The target was the bacterial plasmid stabilization protein.

Target sequence: MITANFSSIPFIYIVSVLKSSIKYLSLLLLTDYRIFETDRFQKDLILIAKSGESKLYEKLKAYVYPQLKKHPHFGTNIKKLKNYTPPTWRYRIGSWRFFYEIDEQENIIFMIGAHHRSRAYR

Starting antibody Fv, with heavy (HC) and light (LC) chains each numbered sequentially: VH: QVQLVQSGAEVKKPGASVKVSCKASGYNFLSAKIHWVRQAPGQGLEWMGRIYPKYDFTKYAPRLQDRVTMTRDTSTSTVYMELSSLRSEDTAVYYCARTDVVLDDGLDVWGQGTTVTVSS VL: DVVMTQSPLSLPVTLGQPASISCKSSQSLLNRYGNTQLNWFQQRPGQSPRRLIYKVSNRASGVPDRFSGSGSGTDFTLKISRVEAEDVGVYYCMQDVQLPATFGQGTRLEIK

Predicted complex (target, then binder):
Amino acid sequence: MITANFSSIPFIYIVSVLKSSIKYLSLLLLTDYRIFETDRFQKDLILIAKSGESKLYEKLKAYVYPQLKKHPHFGTNIKKLKNYTPPTWRYRIGSWRFFYEIDEQENIIFMIGAHHRSRAYR
Amino acid sequence: QVQLVQSGAEVKKPGASVKVSCKASGYNFLSAKIHWVRQAPGQGLEWMGRIYPKYDFTKYAPRLQDRVTMTRDTSTSTVYMELSSLRSEDTAVYYCARTDVVLDDGLDVWGQGTTVTVSS
Amino acid sequence: DVVMTQSPLSLPVTLGQPASISCKSSQSLLNRYGNTQLNWFQQRPGQSPRRLIYKVSNRASGVPDRFSGSGSGTDFTLKISRVEAEDVGVYYCMQDVQLPATFGQGTRLEIK
């Protein structure tokens, strides 16, 4: 819990930062996530390949998946989407957006969709 | 009201298979995972596995993974648990129970249980 | 696998008196979000289990306030402040921080 109005503001802030840091370190130290590509995602990949972007999947596997396996919650190209239930994240590569959900109990990242930016938030 | 309603009691011979159904109602079927838990007579609870119906994603207890299969039918909001190569020690009450994916607050709703009896 | 150990396994209690059940885990139940995934269930004779407590201390809807949960790390406790006749049954702790989910052996609460 974070509160901003206590007289021990430095302590409360320190506790909040420590909890966040401990949580982050736990993710780094305990487990890597595994990638699970859903049927919907695999269909989206086929459409991407047919559109002439066949190397996009190689980039996804070579650069994106290693990053997500270690740090799926934050990063330069990562955004947590507002108003999605369950929580949904998006990874940006050029004009393409890759959407995923995280199962924290099993350390699984469900890749659930891939869309061009003009259709990405459906 | 959220409900999980299971199929009726089964009597089986050793070596047979059993398939128990669990029909969900009163919530978005795709918003939760369904677990299967069994209880042998006079014994405690044993987790068997879990299915996430949204993605047809399953996880089984290692002790059972060679014999258990969990499936779902999204059109009927029903999950199924099939246990093969039955033995007398598989005699138990089989429960389905759900966990909301967002809340992750344990097994919040349980089915009424299905008695499976395995006898020669 | 995370081993869940309950004590006592048999708990005779005088009506109206408090009861306390211990559950110990073989390792931390803390998940990545800072939640401790320790749950308590009640199974009355002939009934399905029902959830009493989730995430250590949160009372499920419809559960009387005489039930409370506490603990941290690997040591957890379920308390009933004043035992009533309807409280007879078996109580289980469970962890679901990692799979397979595991239960304690159960504590049979009886009115003596």

All structures and effects on binding were computational predictions, not measurements.

## Design 1

As a result of HC Y52L/LC R32Q, predicted affinity decreased. In the starting design, HC Y52 lay against target F110 and LC R32 against target E104. The variant could not be placed reliably, so a lost aromatic pairing was only one possible cause. The start remained the running best.

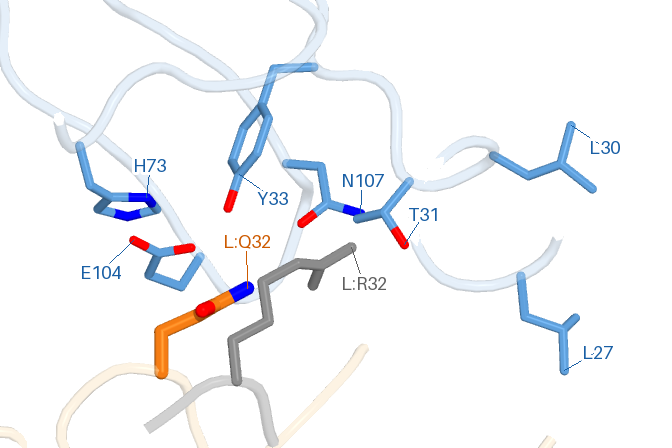
LC R32Q near target T31, Y33 and E104, with the old side chain gray, the new one orange and target residues blue. Dashes in these pictures mark polar contacts in a single prediction; some don't hold up in repeat predictions, and the text doesn't count them.

## Design 2

With HC F57W/K59R, the modelled complex stayed about as stable as before, and neither substitution was kept. Tryptophan retained contact with target F36, I108 and F110 and also reached D103 and E106, while arginine preserved the salt bridge to target E106. HC R50 lost its bonds to target D103 and Q105, possibly offsetting the added packing.

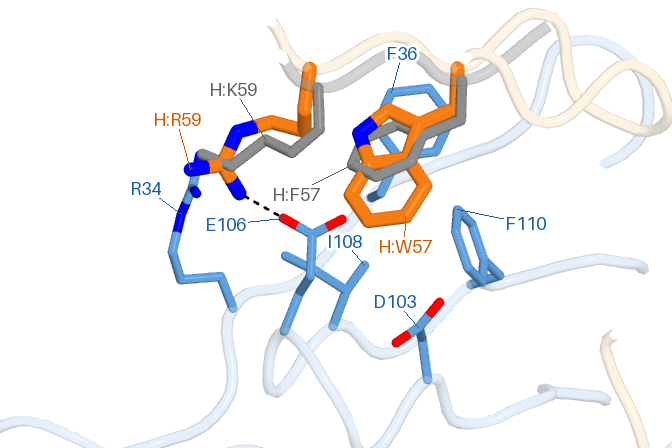
HC F57W/K59R near target R34, F36, E106 and F110.

## Design 3

Assuming the binder acquired HC K33Y/LC R32S, the complex was expected to be far less stable. HC K33 had formed a salt bridge with target D103, which neutral tyrosine cannot do, and LC R32 had contacted target E104. No dependable binding geometry emerged to separate the two effects.

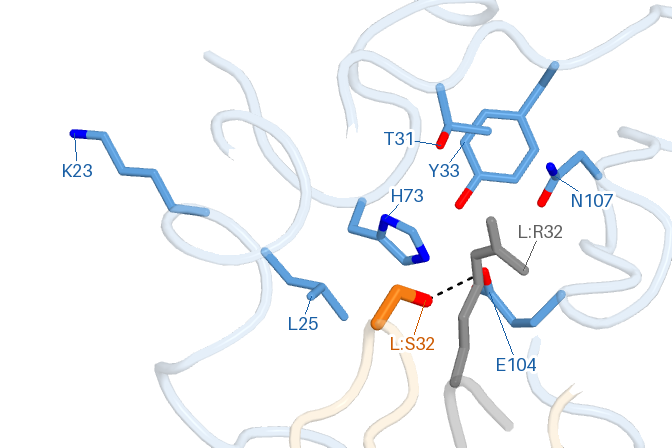
LC R32S near target T31, Y33 and E104.

## Design 4

Against the target, HC R50K/K54I made for a far worse predicted binder. HC R50 had bonded to target D103, Q105 and E106, and HC K54 to target E101. The variant's placement was uncertain, but shortening one basic side chain and neutralizing another plausibly suited this acidic surface poorly.

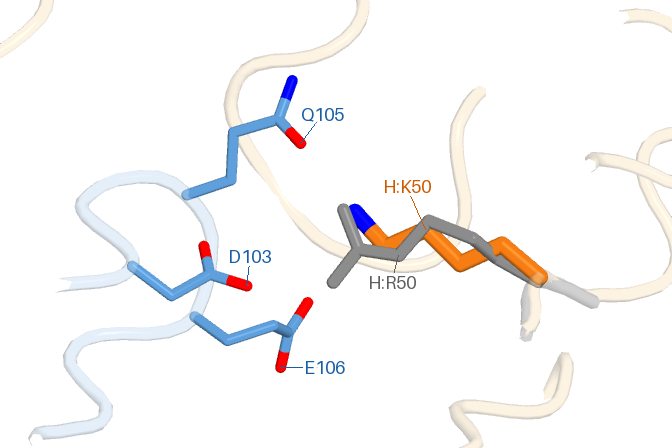
HC R50K, laid onto the earlier design's pose, near target D103, Q105 and E106.

## Design 5

Predicted engagement of the target by the LC Y33V variant intensified greatly, making it the running best. Valine gave up a hydrogen bond to target E104 but stayed against that residue. HC K33 gained a salt bridge to target E106, and LC R32 reached target L30 and the T31 backbone, although HC R50 released target D103 and Q105. Removing the bulky tyrosine may have let neighbouring side chains settle more favorably.

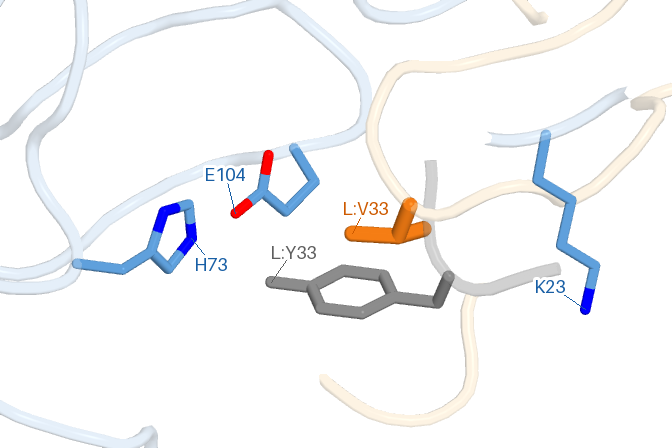
LC Y33V near target K23, H73 and E104.

## Design 6

Owing to HC R50K/K54S, the modelled complex weakened sharply. The original residues had formed salt bridges with target E106 and E101, respectively, and the variant had no reliable placement. Polar serine thus fared poorly at HC 54, as isoleucine had, but both came with HC R50K, leaving the responsible position unresolved.

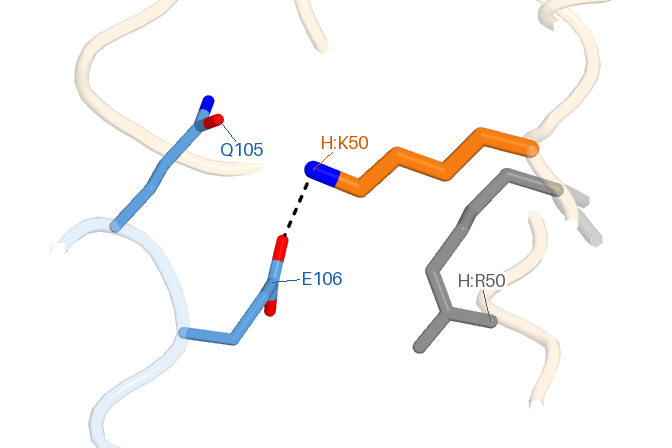
HC R50K near target Q105 and E106.

## Design 7

Following LC R32S/L99R, predicted affinity held, and the running best stood. The binder shifted, with LC 32 trading contacts at target L30, T31 and Y33 for hydrogen bonds to target E104. At LC 99, a salt bridge replaced packing against target E106. This tolerance of serine suggested, without proof, that HC K33Y had been the greater liability in design 3.

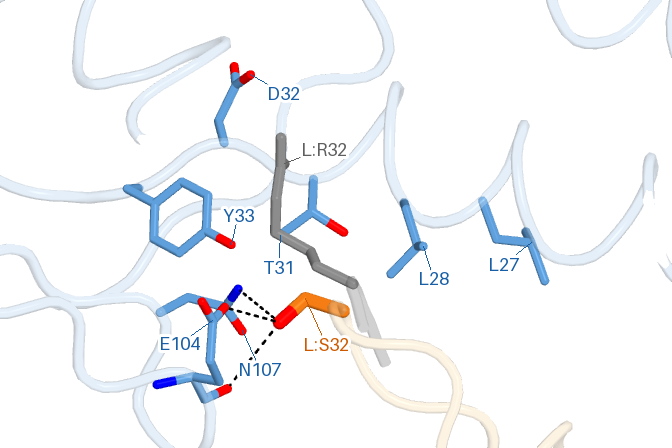
LC R32S near target T31, Y33 and E104.

## Design 8

With HC F57H/LC V97L, the complex was expected to be more stable, and this became the running best. Histidine kept a ring against target F36 and F110 but lost target I108, while LC 97 only grazed target Q105 before and after. The contacts did not explain the gain.

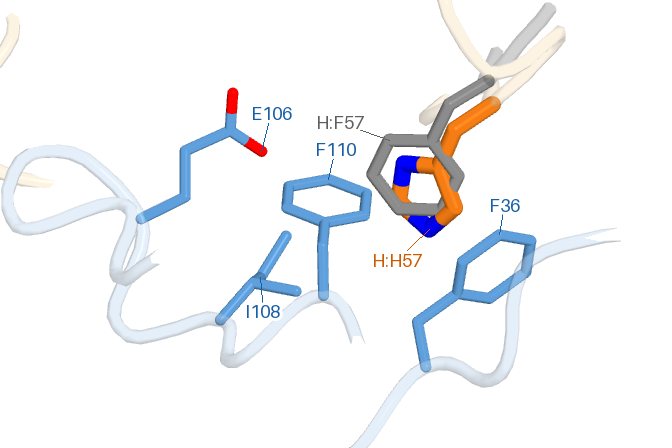
HC F57H near target F36, I108 and F110.

## Design 9

LC V33H/L99A made for an essentially unchanged predicted binder and was not retained. Histidine added a hydrogen bond to target E104, whereas alanine lost leucine's contact with target E106, which gained a salt bridge from HC K59. These changes may have balanced, or each may have mattered little.

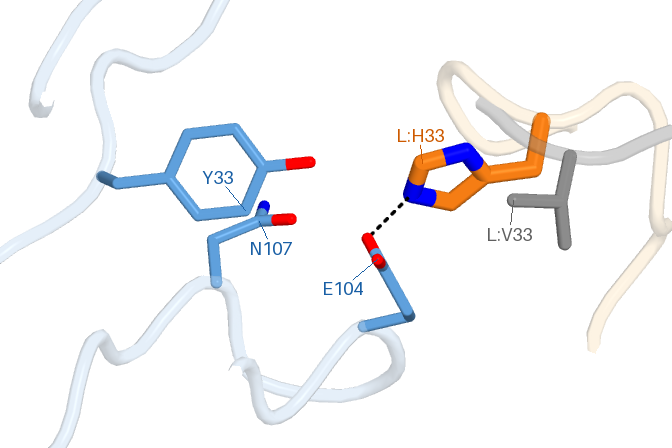
LC V33H near target Y33, E104 and N107.

## Design 10

Computed engagement by the HC D104N/LC A101Y variant intensified, and it became the running best. HC 104 lost most of its contact with target Q105. That glutamine instead formed hydrogen bonds with LC Q37, the LC D96 backbone and the new tyrosine, where alanine had made no lasting contact. Either this network or the removal of a negative charge near an acidic surface could have helped.

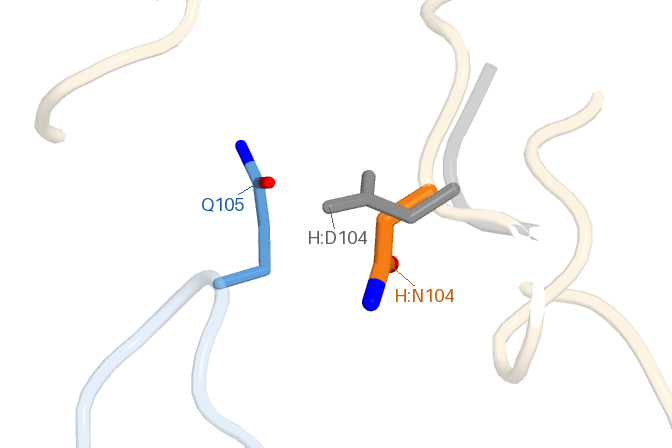
HC D104N near target Q105.

## Design 11

As a result of HC V102H/LC R32I, predicted affinity fell steeply. Histidine scarcely reached target P86, against which valine had rested. Isoleucine exchanged arginine's hydrogen bond to the target T31 backbone and contact with target Y33 for contacts with target Y24, L27, L28 and T31, and LC V33 left target E104. The new hydrophobic packing apparently did not compensate, though neither substitution was isolated.

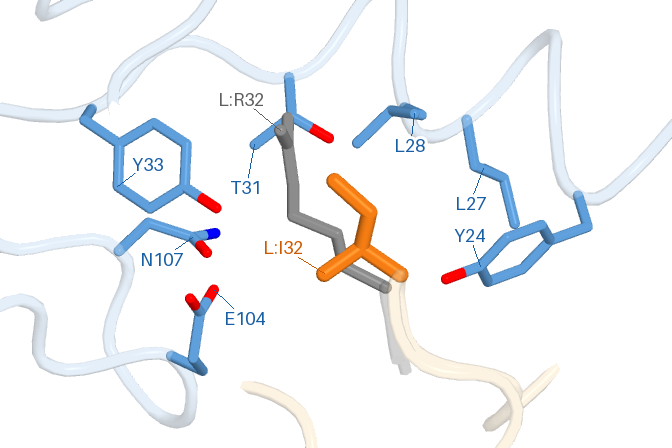
LC R32I near target Y24, L27, L28 and T31.

## Design 12

With LC N31I/V33R, the modelled complex remained about as stable, leaving the running best in place. LC 31 stayed marginal, moving from target L27 toward E104 and Q105. Arginine added a salt bridge to target E104 and contact with target H73, suggesting that extra bonding here offered little.

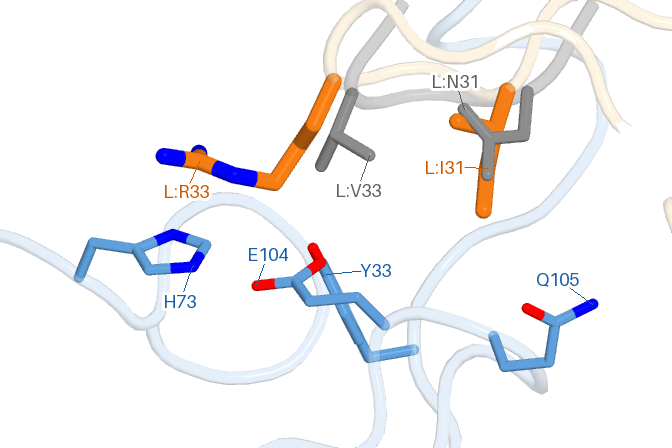
LC N31I/V33R near target H73, E104 and Q105.

## Design 13

Assuming the binder acquired LC D96Y, the complex was expected to be about as stable as before, and the substitution was not kept. The hydrogen bond to target Q105 survived, presumably because it came from the binder's backbone. LC Y101 lost its own bond to target Q105, while LC R32 gained one to target N107.

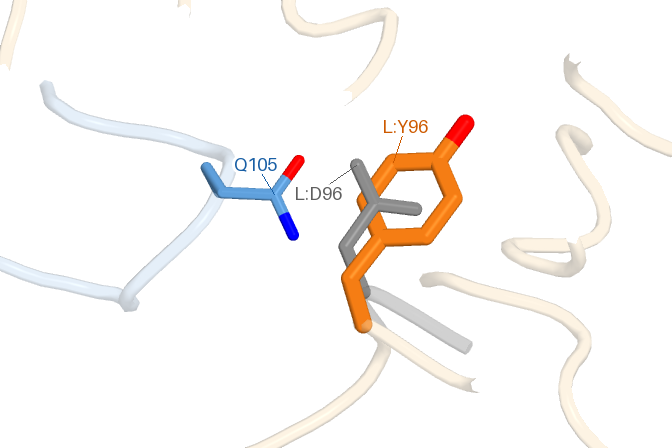
LC D96Y near target Q105.

## Design 14

Against the target, HC R50L/LC Q37D made for a worse predicted binder. Leucine still touched target E106 but could not form arginine's salt bridge, and both LC 37 and LC Y101 lost hydrogen bonds to target Q105. New contacts from HC H57 to target E106 and I108 seemed insufficient to cover these losses.

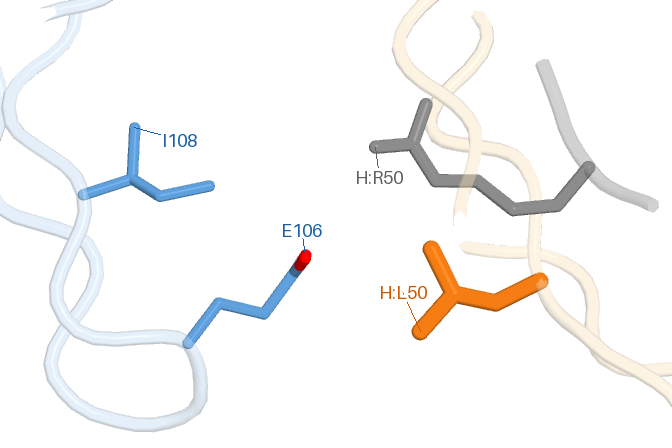
HC R50L near target E106 and I108.

## Design 15

Predicted engagement by the HC K33R variant waned. Lysine had formed salt bridges with both target D103 and E106, whereas arginine kept only the one to D103. Because this lone substitution preserved charge, side-chain shape probably mattered as well.

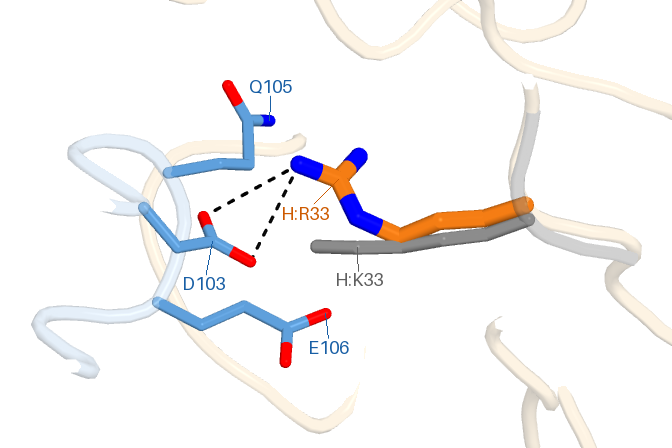
HC K33R near target D103, Q105 and E106.

## Design 16

Owing to HC K33H/LC D96S, the modelled complex weakened markedly. Histidine, shorter than lysine and mostly neutral, lost the salt bridges to target D103 and E106. Hydrogen bonds from LC 96 and LC Q37 to target Q105 also disappeared. Since LC 96 had tolerated tyrosine, HC K33H was the likelier cause.

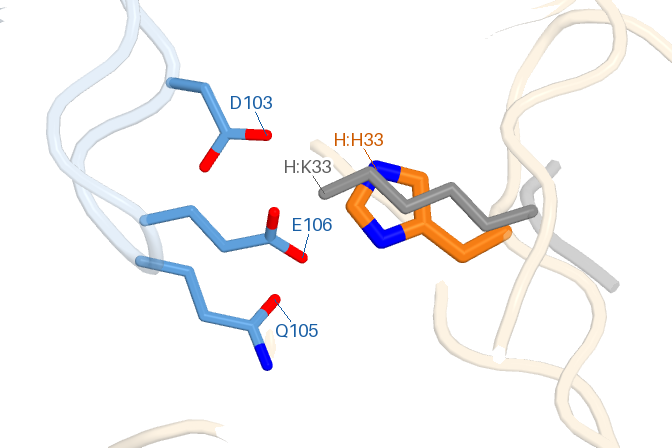
HC K33H near target D103, Q105 and E106.

## Design 17

As a result of HC Y55V, predicted affinity decreased greatly. Tyrosine had nestled against target T38, E101, F110 and I112 and hydrogen-bonded to E101. Valine met only target F36, T38 and F110, and the binder shifted, separating HC H57 from target F110. Despite new bonds from HC Y52 to target D103 and E106, the lost ring and hydroxyl appeared hard to replace.

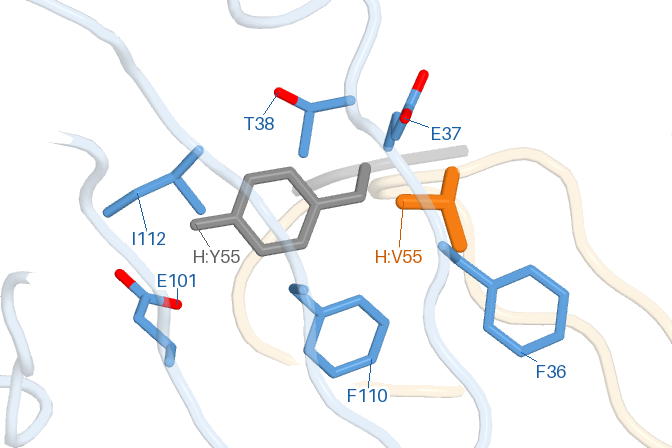
HC Y55V near target T38, E101, F110 and I112.

## Overall best and interface preferences

Design 10 was the overall best, carrying HC F57H/D104N and LC Y33V/V97L/A101Y. It was predicted to bind far better than the start, through a confidently modelled interface.

Final sequence: VH: QVQLVQSGAEVKKPGASVKVSCKASGYNFLSAKIHWVRQAPGQGLEWMGRIYPKYDHTKYAPRLQDRVTMTRDTSTSTVYMELSSLRSEDTAVYYCARTDVVLNDGLDVWGQGTTVTVSS VL: DVVMTQSPLSLPVTLGQPASISCKSSQSLLNRVGNTQLNWFQQRPGQSPRRLIYKVSNRASGVPDRFSGSGSGTDFTLKISRVEAEDVGVYYCMQDLQLPYTFGQGTRLEIK

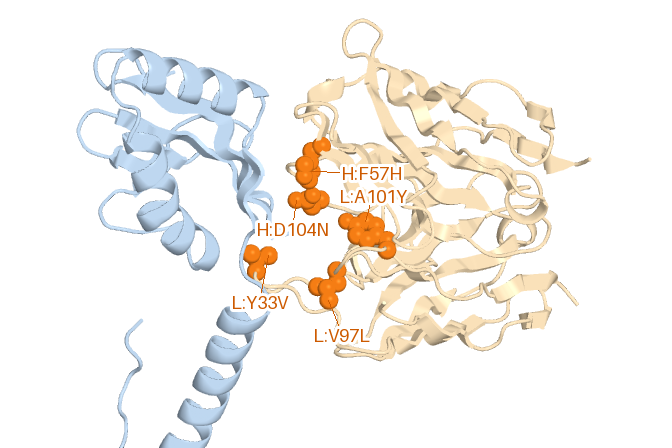
The final complex, with the target pale blue, the binder pale orange and side chains differing from the start shown as orange spheres.

The predictions favored basic side chains facing the target's acidic patch: HC K33 at target D103 and E106, HC R50 at target E106, and HC K54 at target E101. Only the first was tested alone, and there even arginine fell short. They also favored rings over the target strands around F110, most clearly tyrosine at HC 55, alongside HC Y52 and a more permissive HC 57.

On the light chain, the predictions favored hydrogen-bond partners for target Q105, supplied by LC Q37, Y101 and the D96 backbone. Beside target E104, they preferred valine to tyrosine at LC 33, with histidine and arginine tolerated in paired substitutions. They disfavored replacing HC K33 or shrinking HC Y55 and, less conclusively, altering HC R50 or K54 or combining histidine at HC 102 with isoleucine at LC 32.